# Minibinder mutations at a helical site on an Acinetobacter toprim domain-containing protein

This site on a toprim domain-containing protein from Acinetobacter mixes leucine, valine, isoleucine and phenylalanine side chains with acidic and basic ones. A binder must cover the nonpolar surface while leaving the neighboring charges access to water or to a suitable partner.

Target sequence: MVSLRHHLHGRLFNPDLYNNIVVDEENQILTVYLHNLSGQIVGYQKYNPNSEDKTGKDPKNTRYFTYRTPGQNAVWGLEFLDSDRPELFIVEGIFKASVLHLLGFNAIAILTSSPSPSLLNWIYTLPYQAIAIGDADKAGENLVRKIGQGATSPKDLDLMGPEEIVNFAIKQFLKAGRSNASKHLI

Starting minibinder, 64 residues: LKLWAKKRPVSDEEIRRVYRMIAKEFGEPNEDVLSFIKLFLERGDSDEEIVRLLVNALRSARAD

All structures and binding effects here are computational estimates that experiments would have to confirm. Each candidate is made from, and compared with, the best design so far, called the parent. Mutations always refer to the binder.

## Helix 2 and the C-terminal region

The first candidate is L3R/L39A/R43S/D64Y. In the parent, Leu3 grazes target Leu102 and Leu103, and Leu39 rests against target Arg85, Gly104 and Phe105. Binder Arg43 hydrogen-bonds to the target's Leu103 backbone, while Asp64 forms salt bridges with target Lys171 and Lys175. With these mutations in place, predicted binding falls sharply, and the parent stays. No reliable complex emerges. Nonpolar and polar contacts are altered together, so no single mutation can be blamed.

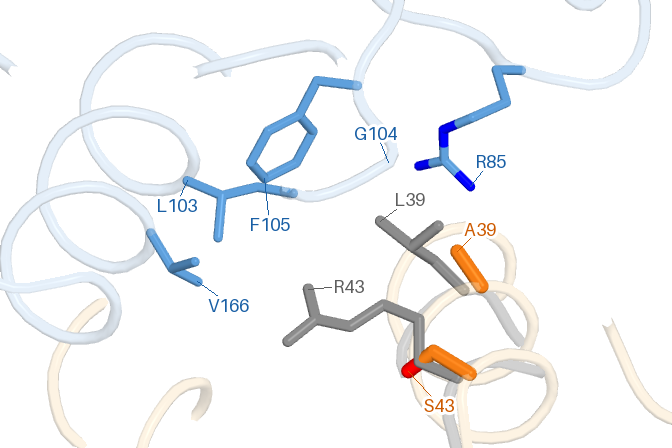
L39A and R43S are overlaid on the parent's pose near target Arg85, Leu103, Gly104 and Phe105, with old side chains gray, new ones orange and target residues blue. Dashes in these pictures mark polar contacts in a single prediction; a bond that most other predictions lack is treated as absent in the text.

A61G removes a methyl group in helix 3 that lightly touches target Lys171, Leu174 and Lys175. It probably leaves the binder holding the target less tightly, and is dropped. The Gly61 backbone hydrogen-bonds to target Arg178, but binder Ser60 loses its hydrogen bond to target Lys171. Glycine's flexibility may loosen the end of the helix.

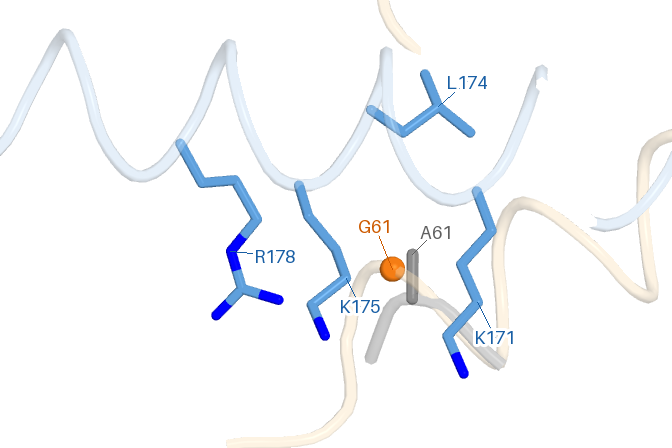
A61G is shown with target Lys171, Leu174, Lys175 and Arg178.

L39Q/R62D changes the leucine lying against target Arg85, Gly104 and Phe105, along with a helix 3 arginine that has no lasting contact. The pair is predicted to reduce affinity and is not kept. Gln39 hydrogen-bonds to target Arg85 and the Gly104 backbone, and Asp62 forms a salt bridge with target Arg178, while binder Asp64 no longer lies against target Lys171. The new polar bonds may not repay the cost of shedding water and giving up a hydrophobic side chain.

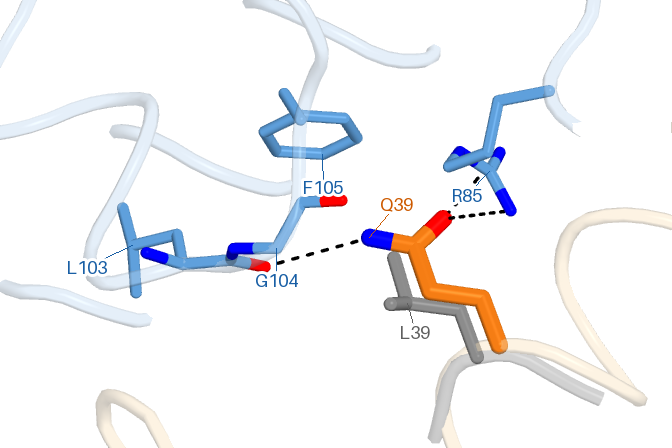
L39Q is shown with target Arg85, Leu103, Gly104 and Phe105.

## The contact faces of helices 2 and 3

L53H replaces a helix 3 leucine that sits against target Glu163 and Val166. If it is made, binding is likely to be poorer, so Leu53 remains. The variant has no dependable docking arrangement. A flat, polar imidazole is plausibly a poor substitute for leucine beside the target's valine.

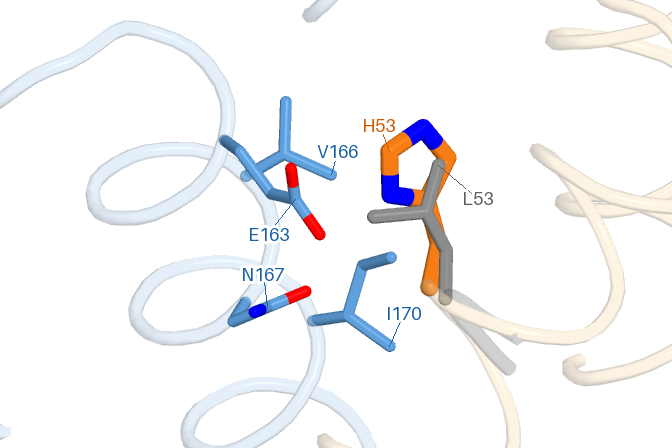
L53H is shown with target Glu163, Val166, Asn167 and Ile170.

S35E alters a helix 2 serine that touches target Pro86 and hydrogen-bonds through its backbone to target Arg85. The mutation is predicted to leave affinity about as it is, and is not adopted. Glu35 keeps both interactions and adds no salt bridge. A backbone hydrogen bond needs no particular side chain, which may explain the tolerance.

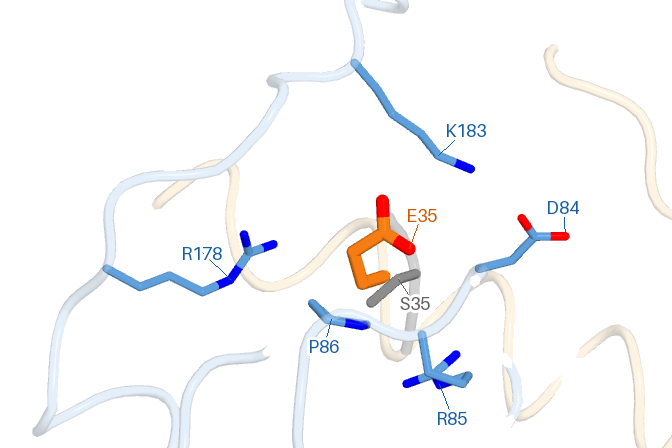
S35E is shown with target Asp84, Arg85, Pro86, Arg178 and Lys183.

L3I/A57P changes Leu3, at the fringe of target Leu102 and Leu103, and Ala57, which meets target Ile170. For this binder the pair is computed to be roughly binding-neutral, and the parent is retained. Ile3 brushes target Leu103 and Gly104, while Pro57 has no persistent contact. The binder adopts a different pose, so the result does not show that proline fits the original one.

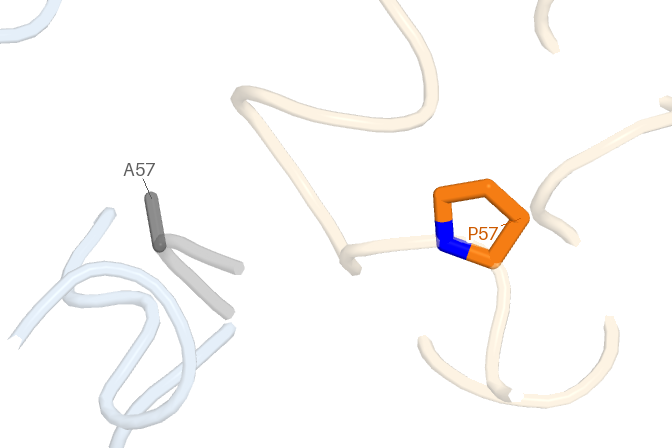
A57P is shown with the parent laid onto the new pose and no target residue close enough to draw.

L54P replaces a helix 3 leucine that only skims target Ile170. With it in place, predicted binding drops steeply, and the mutation is discarded. The binder cannot be placed with confidence. Proline lacks the amide hydrogen needed within a helix, so the likely cause is distortion of helix 3 more than loss of a marginal contact.

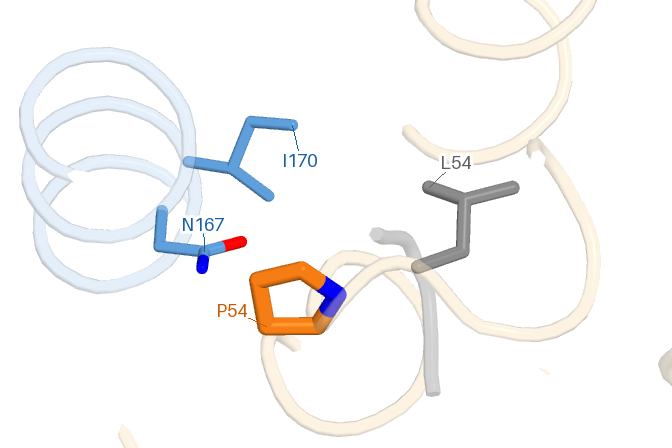
L54P is overlaid on the parent's pose beside target Asn167 and Ile170.

L3Y/L39A/R43E/A61I alters the light contacts of Leu3 and Ala61, the Leu39 contact around target Phe105, and the Arg43 bond to the target's Leu103 backbone. It probably leaves the binder far more weakly attached, and is set aside. No trustworthy pose results. Alanine covers less surface than leucine, and glutamate cannot donate arginine's hydrogen bond, though neither effect is isolated.

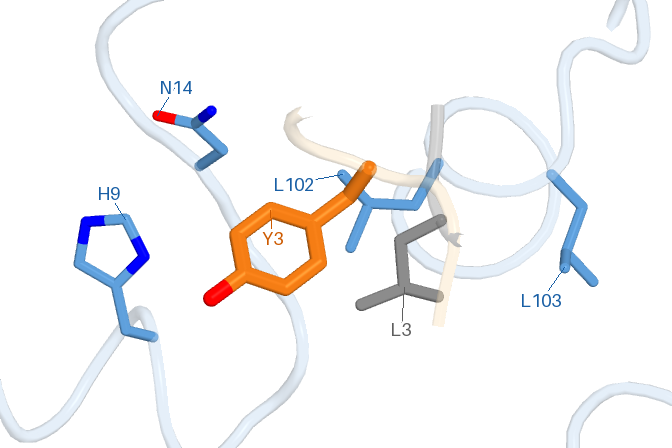
L3Y is overlaid on the parent's pose near target His9, Asn14, Leu102 and Leu103.

F36M/A57V changes Phe36, which lies against target Phe105, Ile170 and Phe173, and Ala57, which also touches Ile170. The variant is predicted to be affinity-reducing and is not carried forward. Met36 keeps the same partners, and Val57 extends to target Asn167 and Lys171. However, binder Leu58 loses target Leu174, and binder Ser60 and Asp64 no longer rest on target Lys171. The bulkier valine may displace helix 3, or methionine may fit less snugly than an aromatic ring.

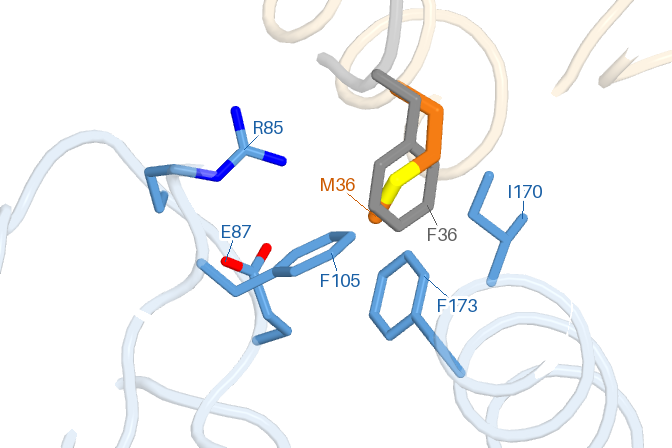
F36M is shown with target Arg85, Glu87, Phe105, Ile170 and Phe173.

L3Q/L39E/N56Q/D64H changes Leu3 and Leu39 again, along with Asn56, which grazes target Glu163 and Asn167, and Asp64, the partner of target Lys171 and Lys175. Binding is likely to be much poorer, and the parent stands. The complex is not reliably modelled. Placing a charge beside target Phe105 and removing the acidic side chain at the binder's tail are both plausible causes.

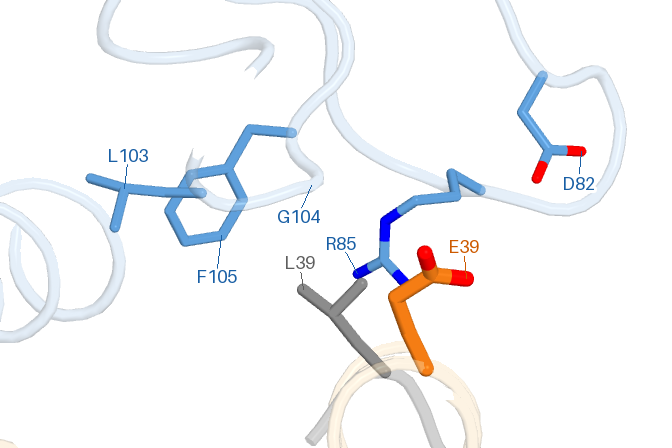
L39E is overlaid on the parent's pose near target Asp82, Arg85, Gly104 and Phe105.

L39V alone shortens the side chain that meets target Arg85, Gly104 and Phe105. It weakens predicted affinity, so Leu39 is kept. The variant's placement is uncertain. Valine is still hydrophobic, which suggests that leucine's reach and shape also matter, and β-branching suits a helix less well.

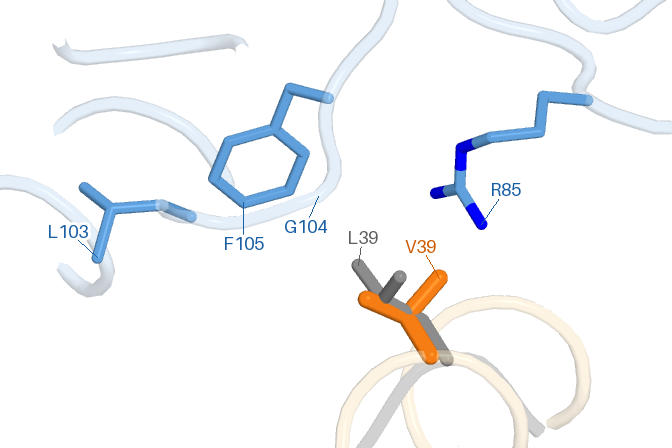
L39V is shown with target Arg85, Leu103, Gly104 and Phe105.

## The binder's loops and the end of helix 3

N30D adds a negative charge in the loop before helix 2, where Asn30 has no steady contact with the target. For this binder it is predicted to help binding, and the candidate becomes the parent. Asp30 makes no steady contact either, so direct interactions do not explain the gain. An acidic residue near a helix's N-terminus can stabilize it, which is one possibility.

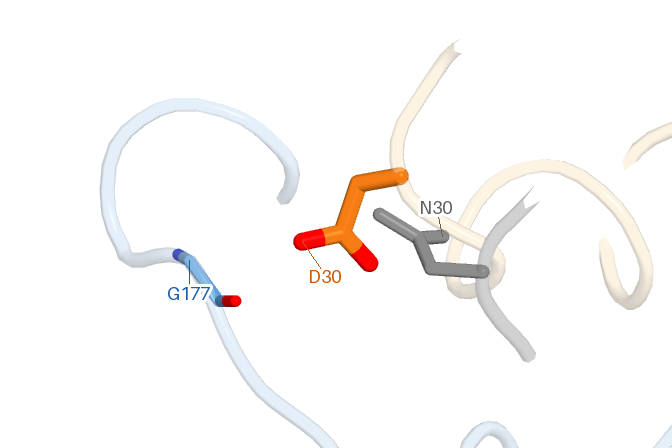
N30D is shown near target Gly177, with the preceding parent laid onto the new pose.

W4Y/F36V/L58V/S60N follows. In the new parent, Trp4 lies against target Leu17, Phe80, Leu102 and Gly104, with a main-chain hydrogen bond to Leu102. Phe36 meets target Phe105, Ile170 and Phe173, Leu58 touches target Leu174, and Ser60 hydrogen-bonds to target Lys171. With these mutations in place, computed binding declines, and none is kept. Tyr4 only brushes the target, Val36 misses target Phe105, and the hydrogen bonds at binder positions 4 and 60 disappear. Val58 keeps its contact, but binder Leu54 loses target Ile170. Smaller side chains probably leave the hydrophobic surface less well covered.

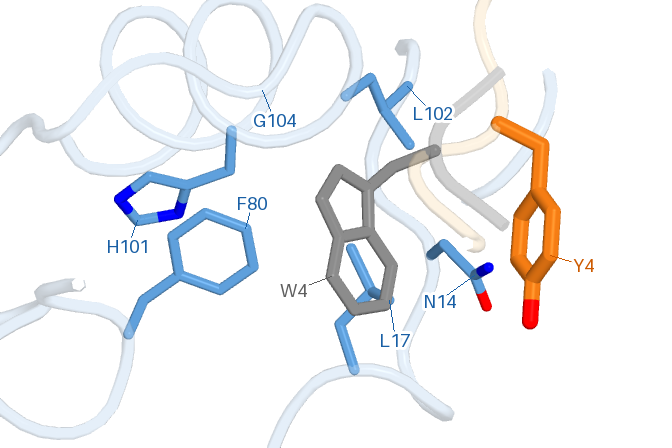
W4Y is shown with target Leu17, Phe80, Leu102 and Gly104.

S60E replaces the serine that touches and hydrogen-bonds to target Lys171. It probably leaves the binder holding about as tightly, and Ser60 stays. Glu60 only grazes target Asn167 and Lys171, forming no salt bridge. The serine's hydrogen bond therefore seems dispensable, and a nearby opposite charge does not guarantee an ion pair.

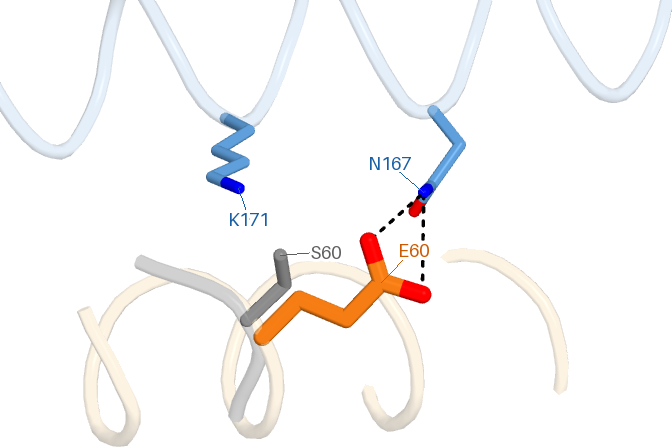
S60E is shown with target Asn167 and Lys171.

D32G/A61E changes Asp32, which rests on target Phe173 from helix 2, and Ala61, which skims target Lys171, Leu174 and Lys175. The variant is predicted to enhance affinity and becomes the parent. Gly32 only grazes target Phe173 and Leu174, while Glu61 lies along target Lys171 and Lys175 and forms a salt bridge with Arg178. Binder Asp30, Arg43 and Ala57 gain contacts with target Leu174, Leu103 and Asn167, respectively, although binder Asp64 no longer rests on target Lys175. Either the new ion pair or the removal of a carboxylate from beside an aromatic ring could be responsible.

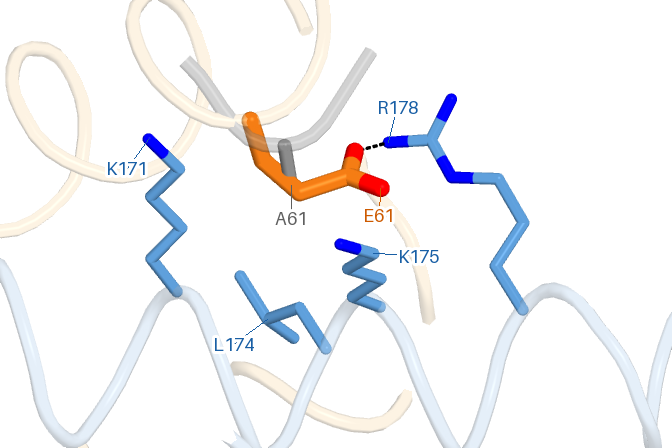
A61E is shown with target Lys171, Leu174, Lys175 and Arg178.

L3V/R43E/A57M/E61D alters Leu3 and Arg43 at target Leu103, Ala57 against target Asn167 and Ile170, and the Glu61 bridge to target Arg178. If these mutations are made, binding is likely to be far poorer, so the parent is unchanged. No convincing pose is found. Loss of the arginine's hydrogen bond, crowding by methionine and aspartate's shorter reach could each contribute.

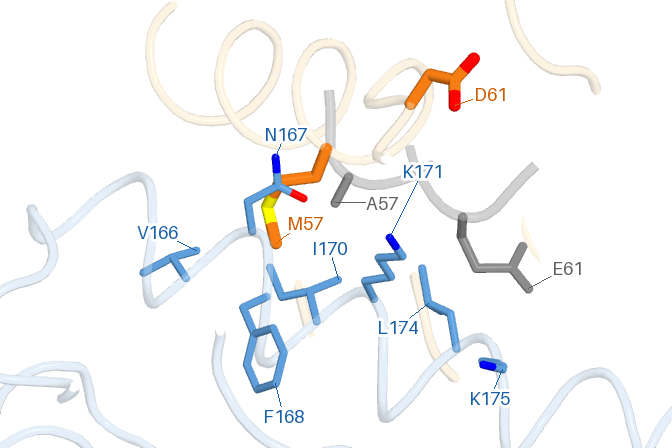
A57M and E61D are overlaid on the parent's pose near target Asn167, Ile170, Lys171, Leu174 and Lys175.

R16E/E28D/E61A/R62E changes Arg16 in helix 1, Glu28 in a loop and Arg62 in helix 3, none in steady contact with the target, and removes the glutamate paired with target Arg178. The combination improves predicted affinity and becomes the parent. Glu16, Asp28 and Glu62 also lack steady contacts. Ala61 now rests on target Leu174, and binder Asp64 regains contact and a salt bridge with target Lys175, while the added contacts of binder Arg43 and Ala57 lapse. The Arg178 bridge thus appears unnecessary. A more negative binder may suit the target's basic residues, but no mutation is tested alone.

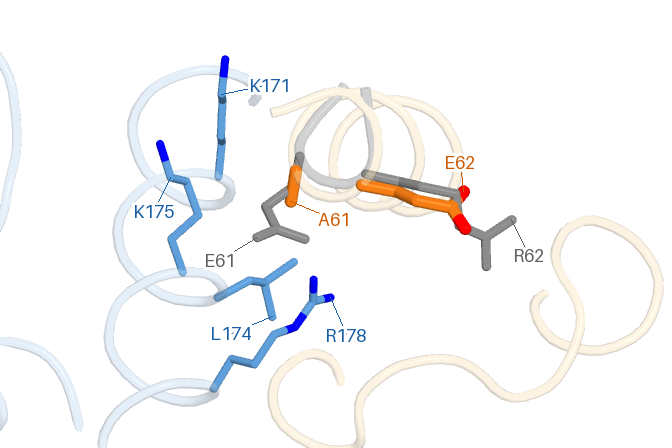
E61A and R62E are shown with target Lys171, Leu174, Lys175 and Arg178.

## The resulting complex

This last candidate is the best overall, with a confidently modelled interface and far better predicted binding than the start. It carries R16E/E28D/N30D/D32G/R62E, with position 61 back to alanine.

Final sequence: LKLWAKKRPVSDEEIERVYRMIAKEFGDPDEGVLSFIKLFLERGDSDEEIVRLLVNALRSAEAD

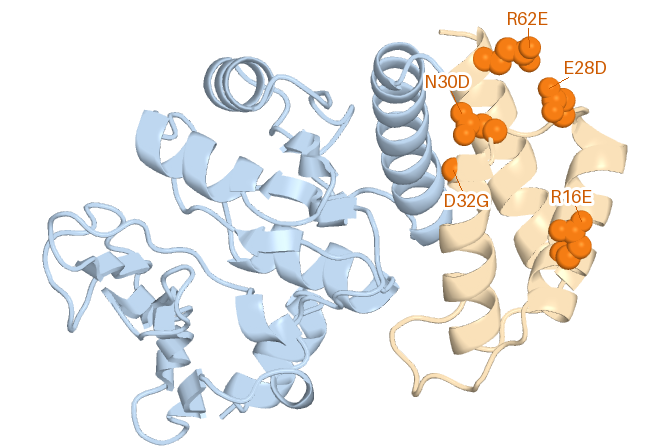
The final complex is shown with the target pale blue, the binder pale orange and side chains that differ from the start as orange spheres.

## What the target wants from a binder

The predictions favor keeping large hydrophobic side chains on the nonpolar surface. Binder Phe36 and Phe40 together cover target Phe105, Val166, Ile170 and Phe173, while Trp4 meets target Leu17, Phe80 and Leu102. Single mutations support leucine at binder positions 39, 53 and 54; the evidence for Trp4 and Phe36 comes from combined mutations, and Phe40 is untested. Alanine at 57 and 61, with Leu58, fits against target Ile170 and Leu174.

Around this core, the modelled salt bridges join binder Lys7 to target Asp82, binder Arg52 to target Glu163, and binder Asp64 to target Lys171 and Lys175. Every candidate replacing Arg43 or Asp64 fares much worse in the predictions, though always with other mutations. Binder positions 35 and 60 accept glutamate without benefit.

The predicted gains come from the periphery, with Asp30 the only one isolated, and Gly32 and the acidic residues at 16, 28 and 62 arriving in combinations. The predictions argue against shortening Leu39 or making it polar, against histidine at 53, proline at 54 or glycine at 61, and against assuming that an extra salt bridge means tighter binding.